Reshaping a nanobody against a Sporosarcina helix-turn-helix protein

The target is a helix-turn-helix domain containing protein from an unclassified Sporosarcina, possibly just one domain of it.

Target sequence: MVSARHEPTILILEDIEIKWTWKESELLHFREMWDDGVPINDLARELKTNRRSVALLVMDQEMKGEIGQRKFGLWGN

Starting nanobody, numbered sequentially along the chain: QVQLQESGGGLVQAGESLRLSCAASGGTSSIIVMGWFRQAPGKEREFVASILVDRGPTYAMDFVKGRFTISRDNSKNTLYLQMNSLKPEDTAVYYCAAIADDDDDDDGAAKDYWGQGTQVTVSS

Computed backbone of the complex, before any changes:
């Protein structure tokens, strides 16, 4: 009988690629492009990552107050 | 080719609720983000809220936080906007929008899709 201390762990969201860690230089570049109205597809290309990871970054940075809301959100202008 | 069709608009009194629906069809597996915009008479179209498809978070403008809730039914490819405590200022045509990966876009430019809109009118 296997005890509870041997219970396996499960990594969630492992089936989709997410960039979890960001360098300070990448964040500064992201914020500049965000303020310039760059749409999410171009943000992802410039940051060399996928659009899902950028959308999560937007949520995180807005919640932290590091970026403001834009008139067209992720669609950019 | 993604197609979006809004429904659920109508005339309501201030303080009432409405739920908008947006049914997505055609190429829906390529959709990354869905959202709602609105355009009031004589004003520019403005973003309301969006959701990152496939277990993603929502993102909403401050002017609707606490009153509007965006959600999605993955099994039906249907986006919802639950609008509570409606005000006359919420009167607008509401548009469903999507951002998708389109194979024809090998340059990385975003592909945007829009519905035709549904009218919401809130009387005082």
């Amino acid at each position: 009988m296997v005890s509870a201390r041997h219970e396996p762990t499960i990594l969630i969201l492992e089936d989709i690629e997410i960039k979890w860690t960001w360098k300070e230089s990448e964040l500064l570049h992201f914020r500049e492009m965000w303020d310039d109205g760059v749409p999410i597809n171009d943000l992802a290309r410039e940051l060399k990552t996928n659009r899902r990871s950028v959308a999560l970054l937007v949520m995180d940075q807005e919640m932290k107050g590091e970026i403001g809301q834009r008139k067209f959100g992720l669609w950019g202008n | 080719q993604v197609q979006l069709q809004e429904s659920g608009g109508g005339l309501v009194q201030a303080g009432e609720s409405l739920r908008l629906s947006c049914a997505a069809s055609g190429g829906t597996s390529s959709i990354i983000v869905m959202g709602w915009f609105r355009q009031a008479p004589g004003k520019e179209r403005e973003f309301v809220a969006s959701i990152l498809v496939d277990r993603g978070p929502t993102y909403a403008m401050d002017f609707v936080k606490g009153r509007f809730t965006i959600s999605r039914d993955n099994s039906k490819n249907t986006l919802y906007l639950q609008m509570n405590s409606l005000k006359p200022e919420d009167t607008a045509v509401y548009y469903c929008a999507a951002i998708a990966d389109d194979d024809d876009d090998d340059d990385g430019a975003a592909k945007d899709y829009w519905g035709q809109g549904t009218q919401v009118t809130v009387s005082s």

All structures and binding effects here are computed, not measured.

True or false: Ser30→Leu, at a CDR1 position with no steady target contact, boosts the binder's affinity? Prediction: false; affinity goes down. The variant has no reliable pose, and the serine's lack of contacts leaves the decline unexplained.

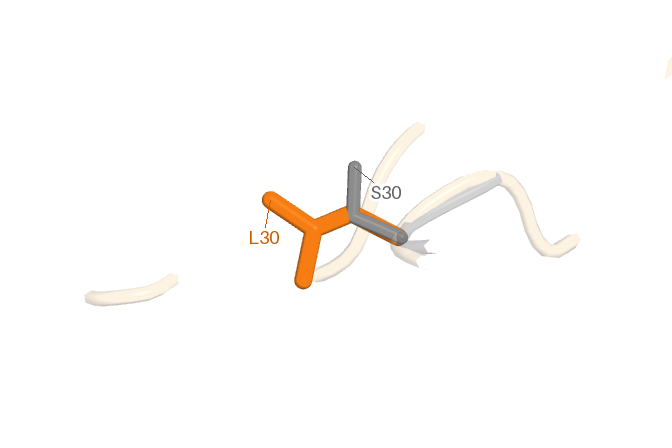
Ser30→Leu laid onto the earlier pose, with the old side chain gray and the new one orange; target residues, blue in these close-ups, are too distant to appear. Throughout, dashed lines are the polar contacts of just the one model drawn; some don't hold up in repeat predictions, and the text doesn't count them.

Can you tell whether Val33→Phe affects binding? This CDR1 valine rests against the target's Leu74 and Trp75. Prediction: it seems to; binding weakens. No dependable pose emerges, perhaps because the hydrophobic patch has little room for a larger side chain.

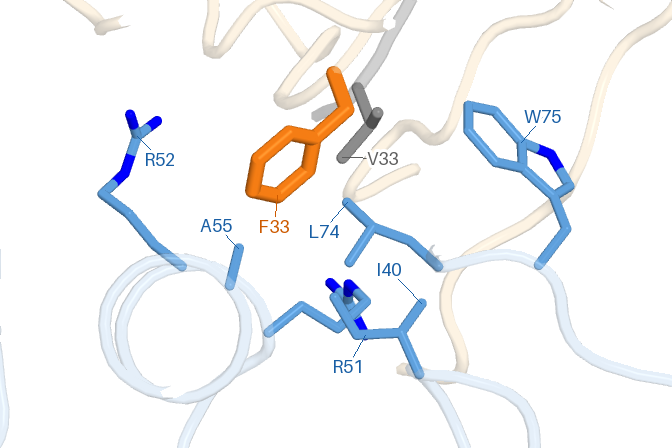
Val33→Phe with the target's Ala55, Leu74 and Trp75.

Does Tyr59→Leu compromise recognition? The tyrosine, in CDR2, lies against the target's Glu62 and Gln69. Prediction: yes, recognition suffers, and the pose becomes uncertain. A long aromatic side chain with a polar tip probably suits these polar neighbors better than leucine does.

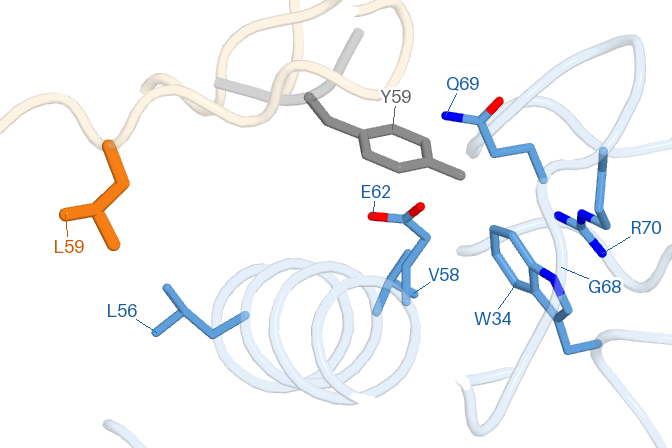
Tyr59→Leu laid onto the earlier pose, near the target's Glu62 and Gln69.

Would skipping Arg55→Ile mean missing a better binder? This CDR2 arginine touches the target's Leu13 and forms a salt bridge with its Asp15. Prediction: yes, it binds better, and becomes the best design so far. Ile55 settles against the target's Ile16, and the binder's Ile32 and Glu46 pick up contacts elsewhere. Hydrophobic packing may be worth more here than a salt bridge, which must compete with water.

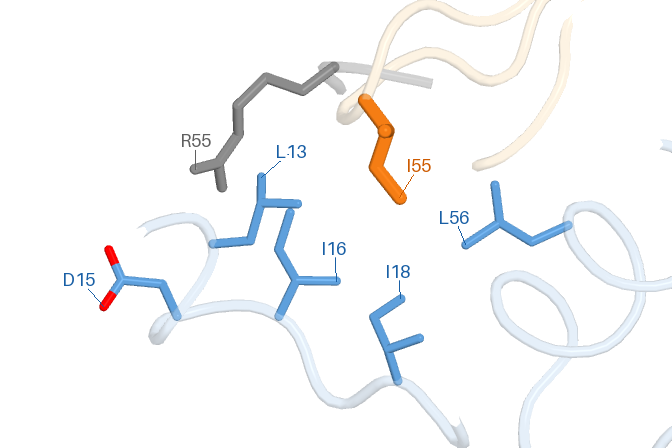
Arg55→Ile with the target's Leu13, Asp15, Ile16 and Leu56.

True or false: Ile99→Leu, where CDR3 meets the target's Trp75, raises affinity? Prediction: false; affinity falls. Leucine still reaches Trp75, but the binder's Ser50, Leu52 and Ile55 each lose a contact. The cost may lie in how this particular CDR2 sits, more than in position 99 itself.

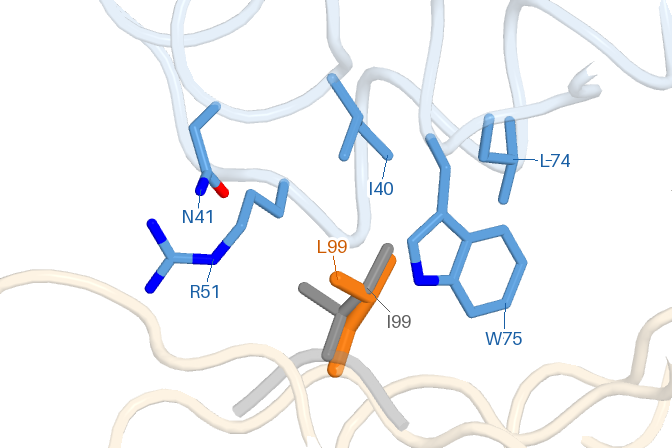
Ile99→Leu with the target's Ile40, Arg51 and Trp75.

Does pairing Ile31→Leu with Ile99→Leu affect binding? Ile31 in CDR1 has no lasting target contact, while Ile99 touches the target's Trp75. Prediction: it seems to; binding weakens. Leu31 stays uninvolved and Leu99 keeps Trp75, but the binder's Leu52 loses the target's Arg52, and its Asp112 loses Trp75. The result resembles Leu99 alone.

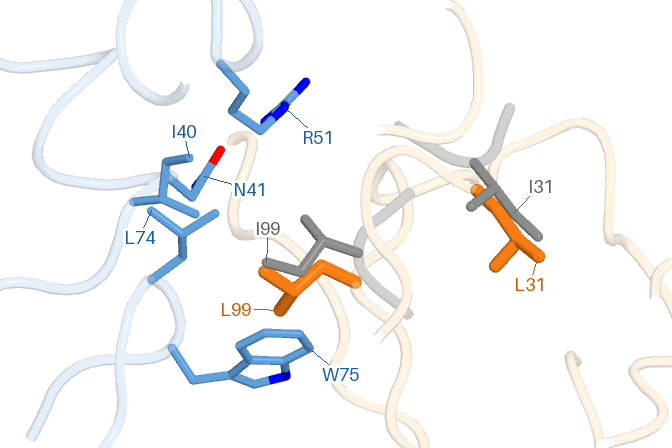
Ile31→Leu and Ile99→Leu with the target's Ile40, Arg51 and Trp75.

Do Ser50→Asn and Lys111→Asp compromise recognition? Ser50 in CDR2 touches the target's Trp75, and Lys111 in CDR3 has no regular partner. Prediction: no, recognition improves, and both changes join the best design so far. Asn50 keeps Trp75, Asp111 forms a salt bridge with the target's Arg51, and the binder's Tyr59 gains a hydrogen bond to Gln69 across the interface. Replacing a positive charge with a negative one near an arginine plausibly helps, though the two changes share the credit.

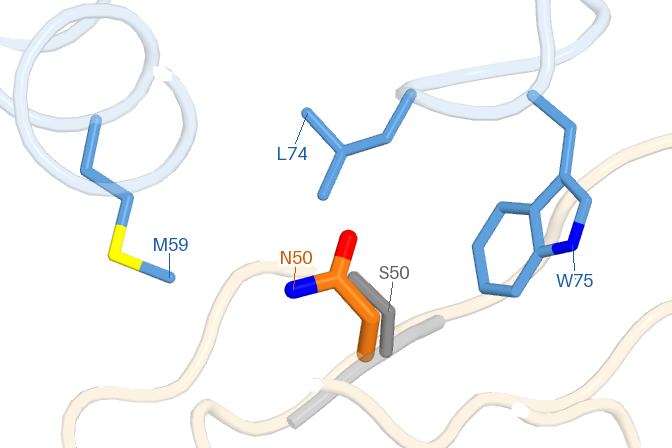
Ser50→Asn with the target's Met59, Leu74 and Trp75.

If I leave out Pro57→Ser with Ile99→Leu, do I miss a better binder? Pro57 in CDR2 contacts the target's Met59, and Ile99 its Trp75. Prediction: no, binding declines. Both replacements keep those partners, but the binder's Tyr59 loses Met59. Serine may loosen a loop that proline stiffens, although Leu99 could also be responsible.

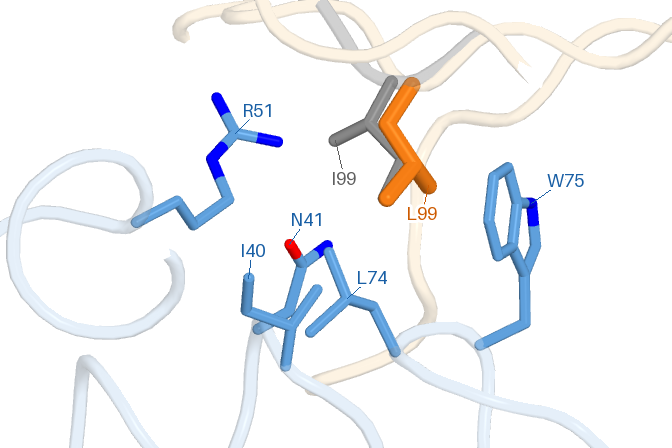
Ile99→Leu with the target's Ile40, Arg51 and Trp75.

True or false: Asn50→Ser with Ile55→Gly boosts affinity? Asn50 touches the target's Trp75, and in the current model Ile55 leans on its Leu56. Prediction: false; affinity drops. Ser50 retains Trp75, but Gly55 only grazes the target's Arg52, and contacts shift across CDR1 and CDR2. Losing a hydrophobic side chain is a likely cost, entangled here with the return to serine.

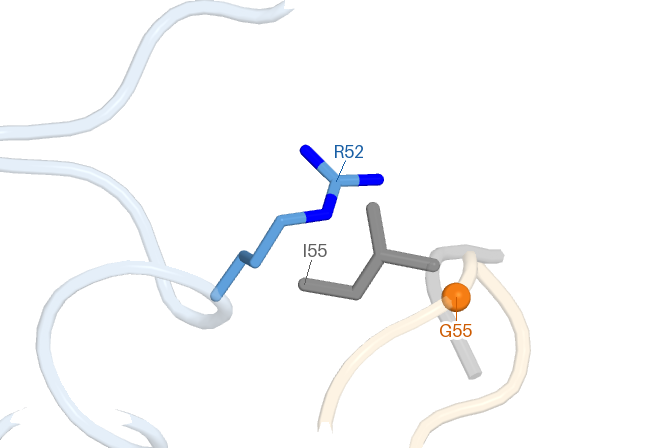
Ile55→Gly near the target's Arg52, with the old binder laid onto the new pose.

Can you tell whether Leu52→Ser with Gly108→Leu alters binding? Leu52 in CDR2 covers Ala55, Leu56 and Met59 on a target helix, and Gly108 in CDR3 makes a backbone hydrogen bond to the target's Asn41. Prediction: it seems to; binding weakens sharply. Leu108 preserves that bond, whereas Ser52 holds on to nothing. Uncovering the hydrophobic helix face is the likelier cause, though neither change is tried alone.

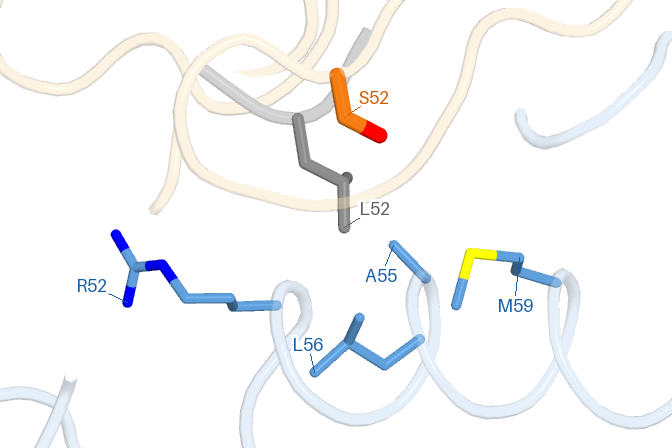
Leu52→Ser with the target's Arg52, Ala55, Leu56 and Met59.

Do Tyr59→His and Asp111→Asn compromise recognition? Tyr59 touches the target's Met59, Glu62 and Gln69, hydrogen bonding to the last, and Asp111 pairs with its Arg51. Prediction: yes, recognition is compromised. His59 hydrogen bonds to Glu62 but gives up Gln69, while neutral Asn111 loses the salt bridge and merely brushes the target's Asn41. Either the shorter reach or the missing charge could explain it.

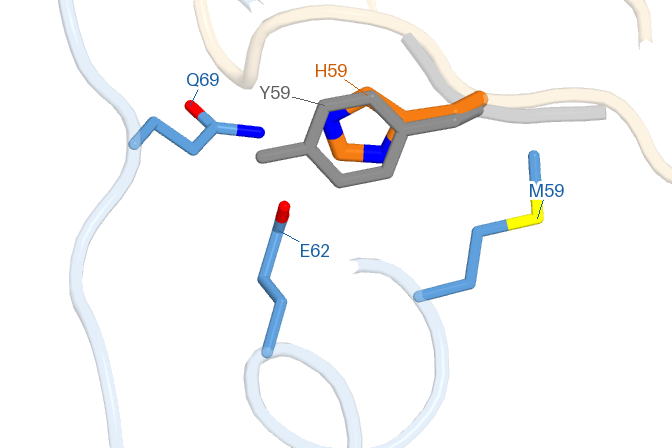
Tyr59→His with the target's Met59, Glu62 and Gln69.

Would dropping Asn50→Ser with Leu52→Ile cost me a better binder? Asn50 rests on the target's Trp75, and Leu52 on its Ala55, Leu56 and Met59. Prediction: no, binding declines. Ser50 hardly reaches the target, Ile52 trades Met59 for the target's Arg52, and the binder's Tyr59 also loses Met59. Thinner coverage of Trp75 and Met59 may be the reason.

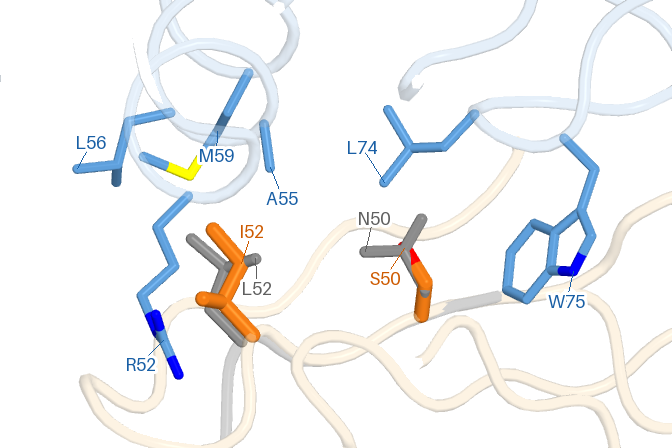
Leu52→Ile and Asn50→Ser with the target's Arg52, Leu56, Met59 and Trp75.

True or false: Ile55→Leu with Ala109→Asn raises affinity? Ile55 contacts the target's Leu56, and Ala109 in CDR3 has no steady partner. Prediction: false; affinity stays level, so neither change is kept. Leu55 touches the target's Leu13, Ile16 and Leu56, while Asn109 remains unengaged. Either aliphatic side chain seems to serve at 55, and the extra contacts bring no evident gain.

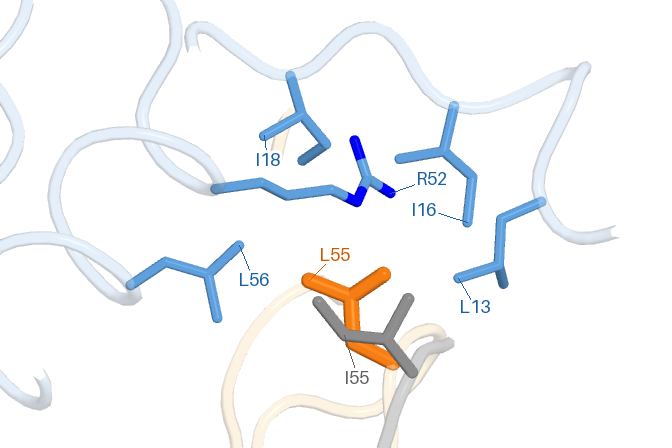
Ile55→Leu with the target's Leu13, Ile16 and Leu56.

Do Leu52→Trp and Pro57→Arg affect binding? Leu52 sits on the target's Ala55, Leu56 and Met59, and Pro57 shares Met59. Prediction: they seem to; binding improves, making this the best design so far. Trp52 spans the target's Ala55, Val58, Met59 and Leu74, and hydrogen bonds to the Ala55 backbone. Arg57 lies along the target's Met59 and Met63 and forms a salt bridge with its Glu62, which also no longer sits close to the binder's like-charged Asp62. Each new side chain combines nonpolar surface with a matched polar group, so both may contribute.

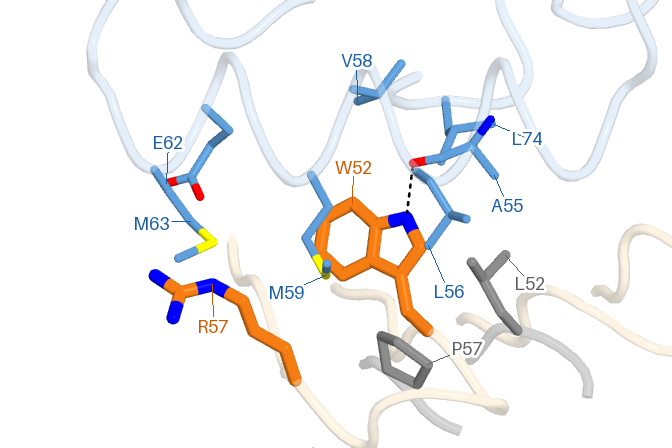
Leu52→Trp and Pro57→Arg with the target's Ala55, Val58, Met59, Glu62, Met63 and Leu74.

Does Ile31→Leu alone compromise recognition? Ile31 still has no consistent target contact. Prediction: no, recognition is essentially unaffected, and isoleucine stays. Leu31 finds no partner either, as one might expect of a conservative swap outside the contact surface.

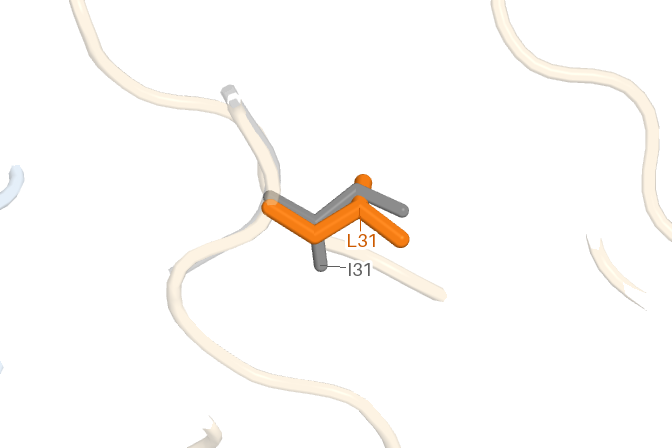
Ile31→Leu, with no target residue close enough to draw.

Would passing over Ser30→Leu with Ile99→Leu mean missing a better binder? Ser30 now skims the target's Arg52, and Ile99 touches its Ile40 and Trp75. Prediction: no, it binds about the same, and is not adopted. Leu30 remains marginal, and Leu99 adds the target's Arg51. Both changes hurt earlier designs, so their cost seems to depend on the surrounding interface.

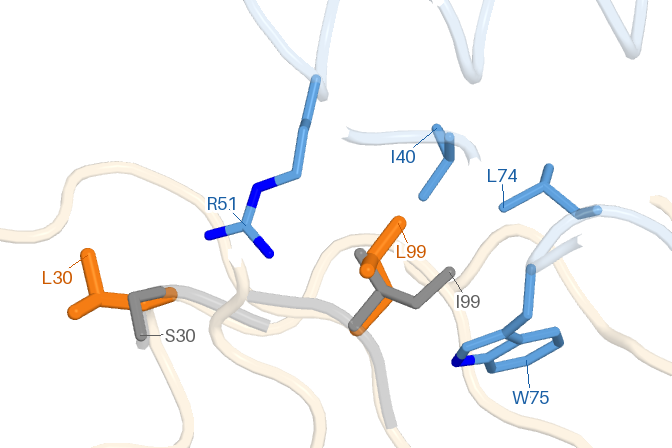
Ser30→Leu and Ile99→Leu with the target's Ile40, Arg51 and Trp75.

True or false: Gly35→Ser with Asn50→Leu boosts affinity? Gly35 in CDR1 only just reaches the target's Trp75, while Asn50 sits against it. Prediction: false; affinity falls steeply. Ser35 now presses on Trp75, Leu50 contacts the target's Leu74 instead, and the binder's framework Phe47 loses Trp75. One or both changes probably crowd the pocket that receives this tryptophan.

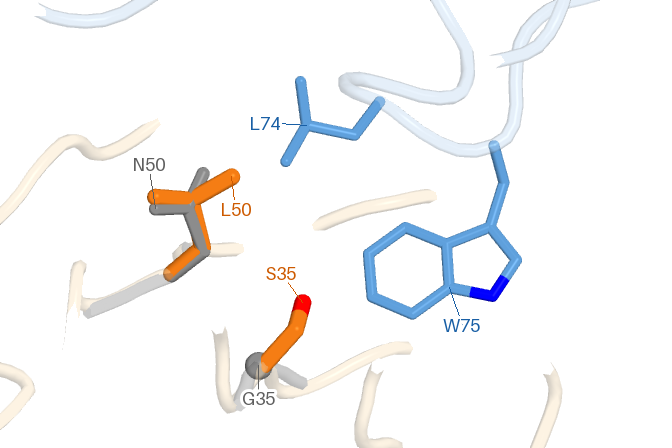
Gly35→Ser and Asn50→Leu with the target's Leu74 and Trp75.

Does Ile99→Leu on its own affect binding in this design, where the isoleucine contacts the target's Ile40 and Trp75? Prediction: it doesn't appear to, so Ile99 remains. Leucine keeps both partners and adds the target's Arg51. The remodelled CDR2 may make this swap easier to tolerate, but it still offers no advantage.

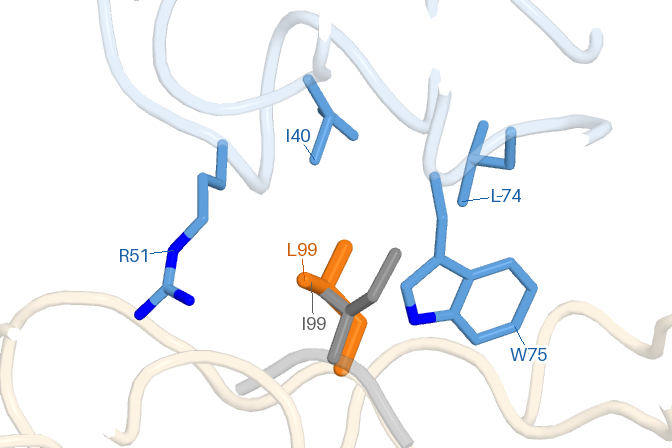
Ile99→Leu with the target's Ile40, Arg51, Leu74 and Trp75.

Do Val33→Ile and Ala100→Pro compromise recognition? Val33 touches the target's Leu74 and Trp75, and Ala100 in CDR3 makes a backbone hydrogen bond to its Arg51. Prediction: yes, recognition suffers. Ile33 adds the target's Ala55 and Pro100 keeps the bond, so no lost contact explains it. Crowding at 33 would fit the phenylalanine result, but proline might also strain the loop.

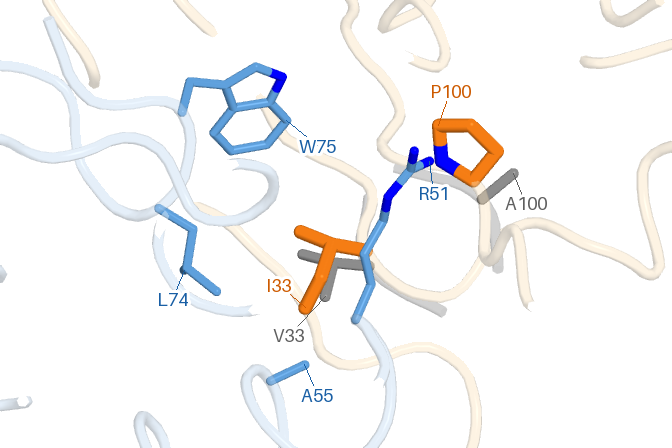
Val33→Ile and Ala100→Pro with the target's Arg51, Ala55, Leu74 and Trp75.

The best design overall carries Ser50→Asn, Leu52→Trp, Arg55→Ile, Pro57→Arg and Lys111→Asp. It is predicted to bind far better than the starting nanobody, with a confidently modelled interface.

Final sequence: QVQLQESGGGLVQAGESLRLSCAASGGTSSIIVMGWFRQAPGKEREFVANIWVDIGRTYAMDFVKGRFTISRDNSKNTLYLQMNSLKPEDTAVYYCAAIADDDDDDDGAADDYWGQGTQVTVSS

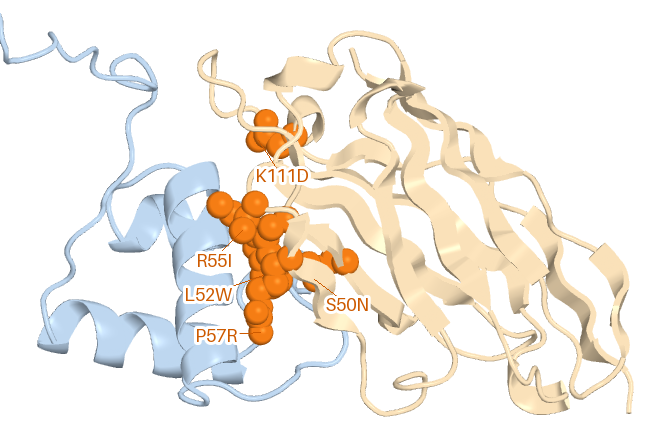
The whole final complex, with the target pale blue, the binder pale orange and the side chains that differ from the start as orange spheres.

What does this target want? The predictions favor a snug pocket for its Trp75, lined by the binder's Val33, Phe37, Phe47, Asn50, Ala97, Ile99, Asp112 and Trp114. Framework residues also hold the rest of that target loop: Glu44 and the Phe47 backbone bind Lys71, and the backbone of Ala60 and Asp62 binds Gln69.

Along the target helix from Ala55 to Met63, they favor a large hydrophobic side chain at binder position 52 and an aliphatic one at 55, which ends up against the target's Met59. Trp52 does best in combination with Arg57, whose charge complements the target's Glu62, and Tyr59 is worth keeping for its reach to the target's Gln69. Acidic side chains suit the target's arginines, with the binder's Asp111 meeting Arg51 and its Asp54 and Asp101 meeting Arg52.

The modelled results argue against extra bulk at binder positions 33 and 35 or leucine at 50, against shrinking 52, 55 or 59, and against neutralizing 111, though most of these warnings rest on paired changes. Leucine at 30, 31 or 99 brings no predicted gain, even where it adds a contact.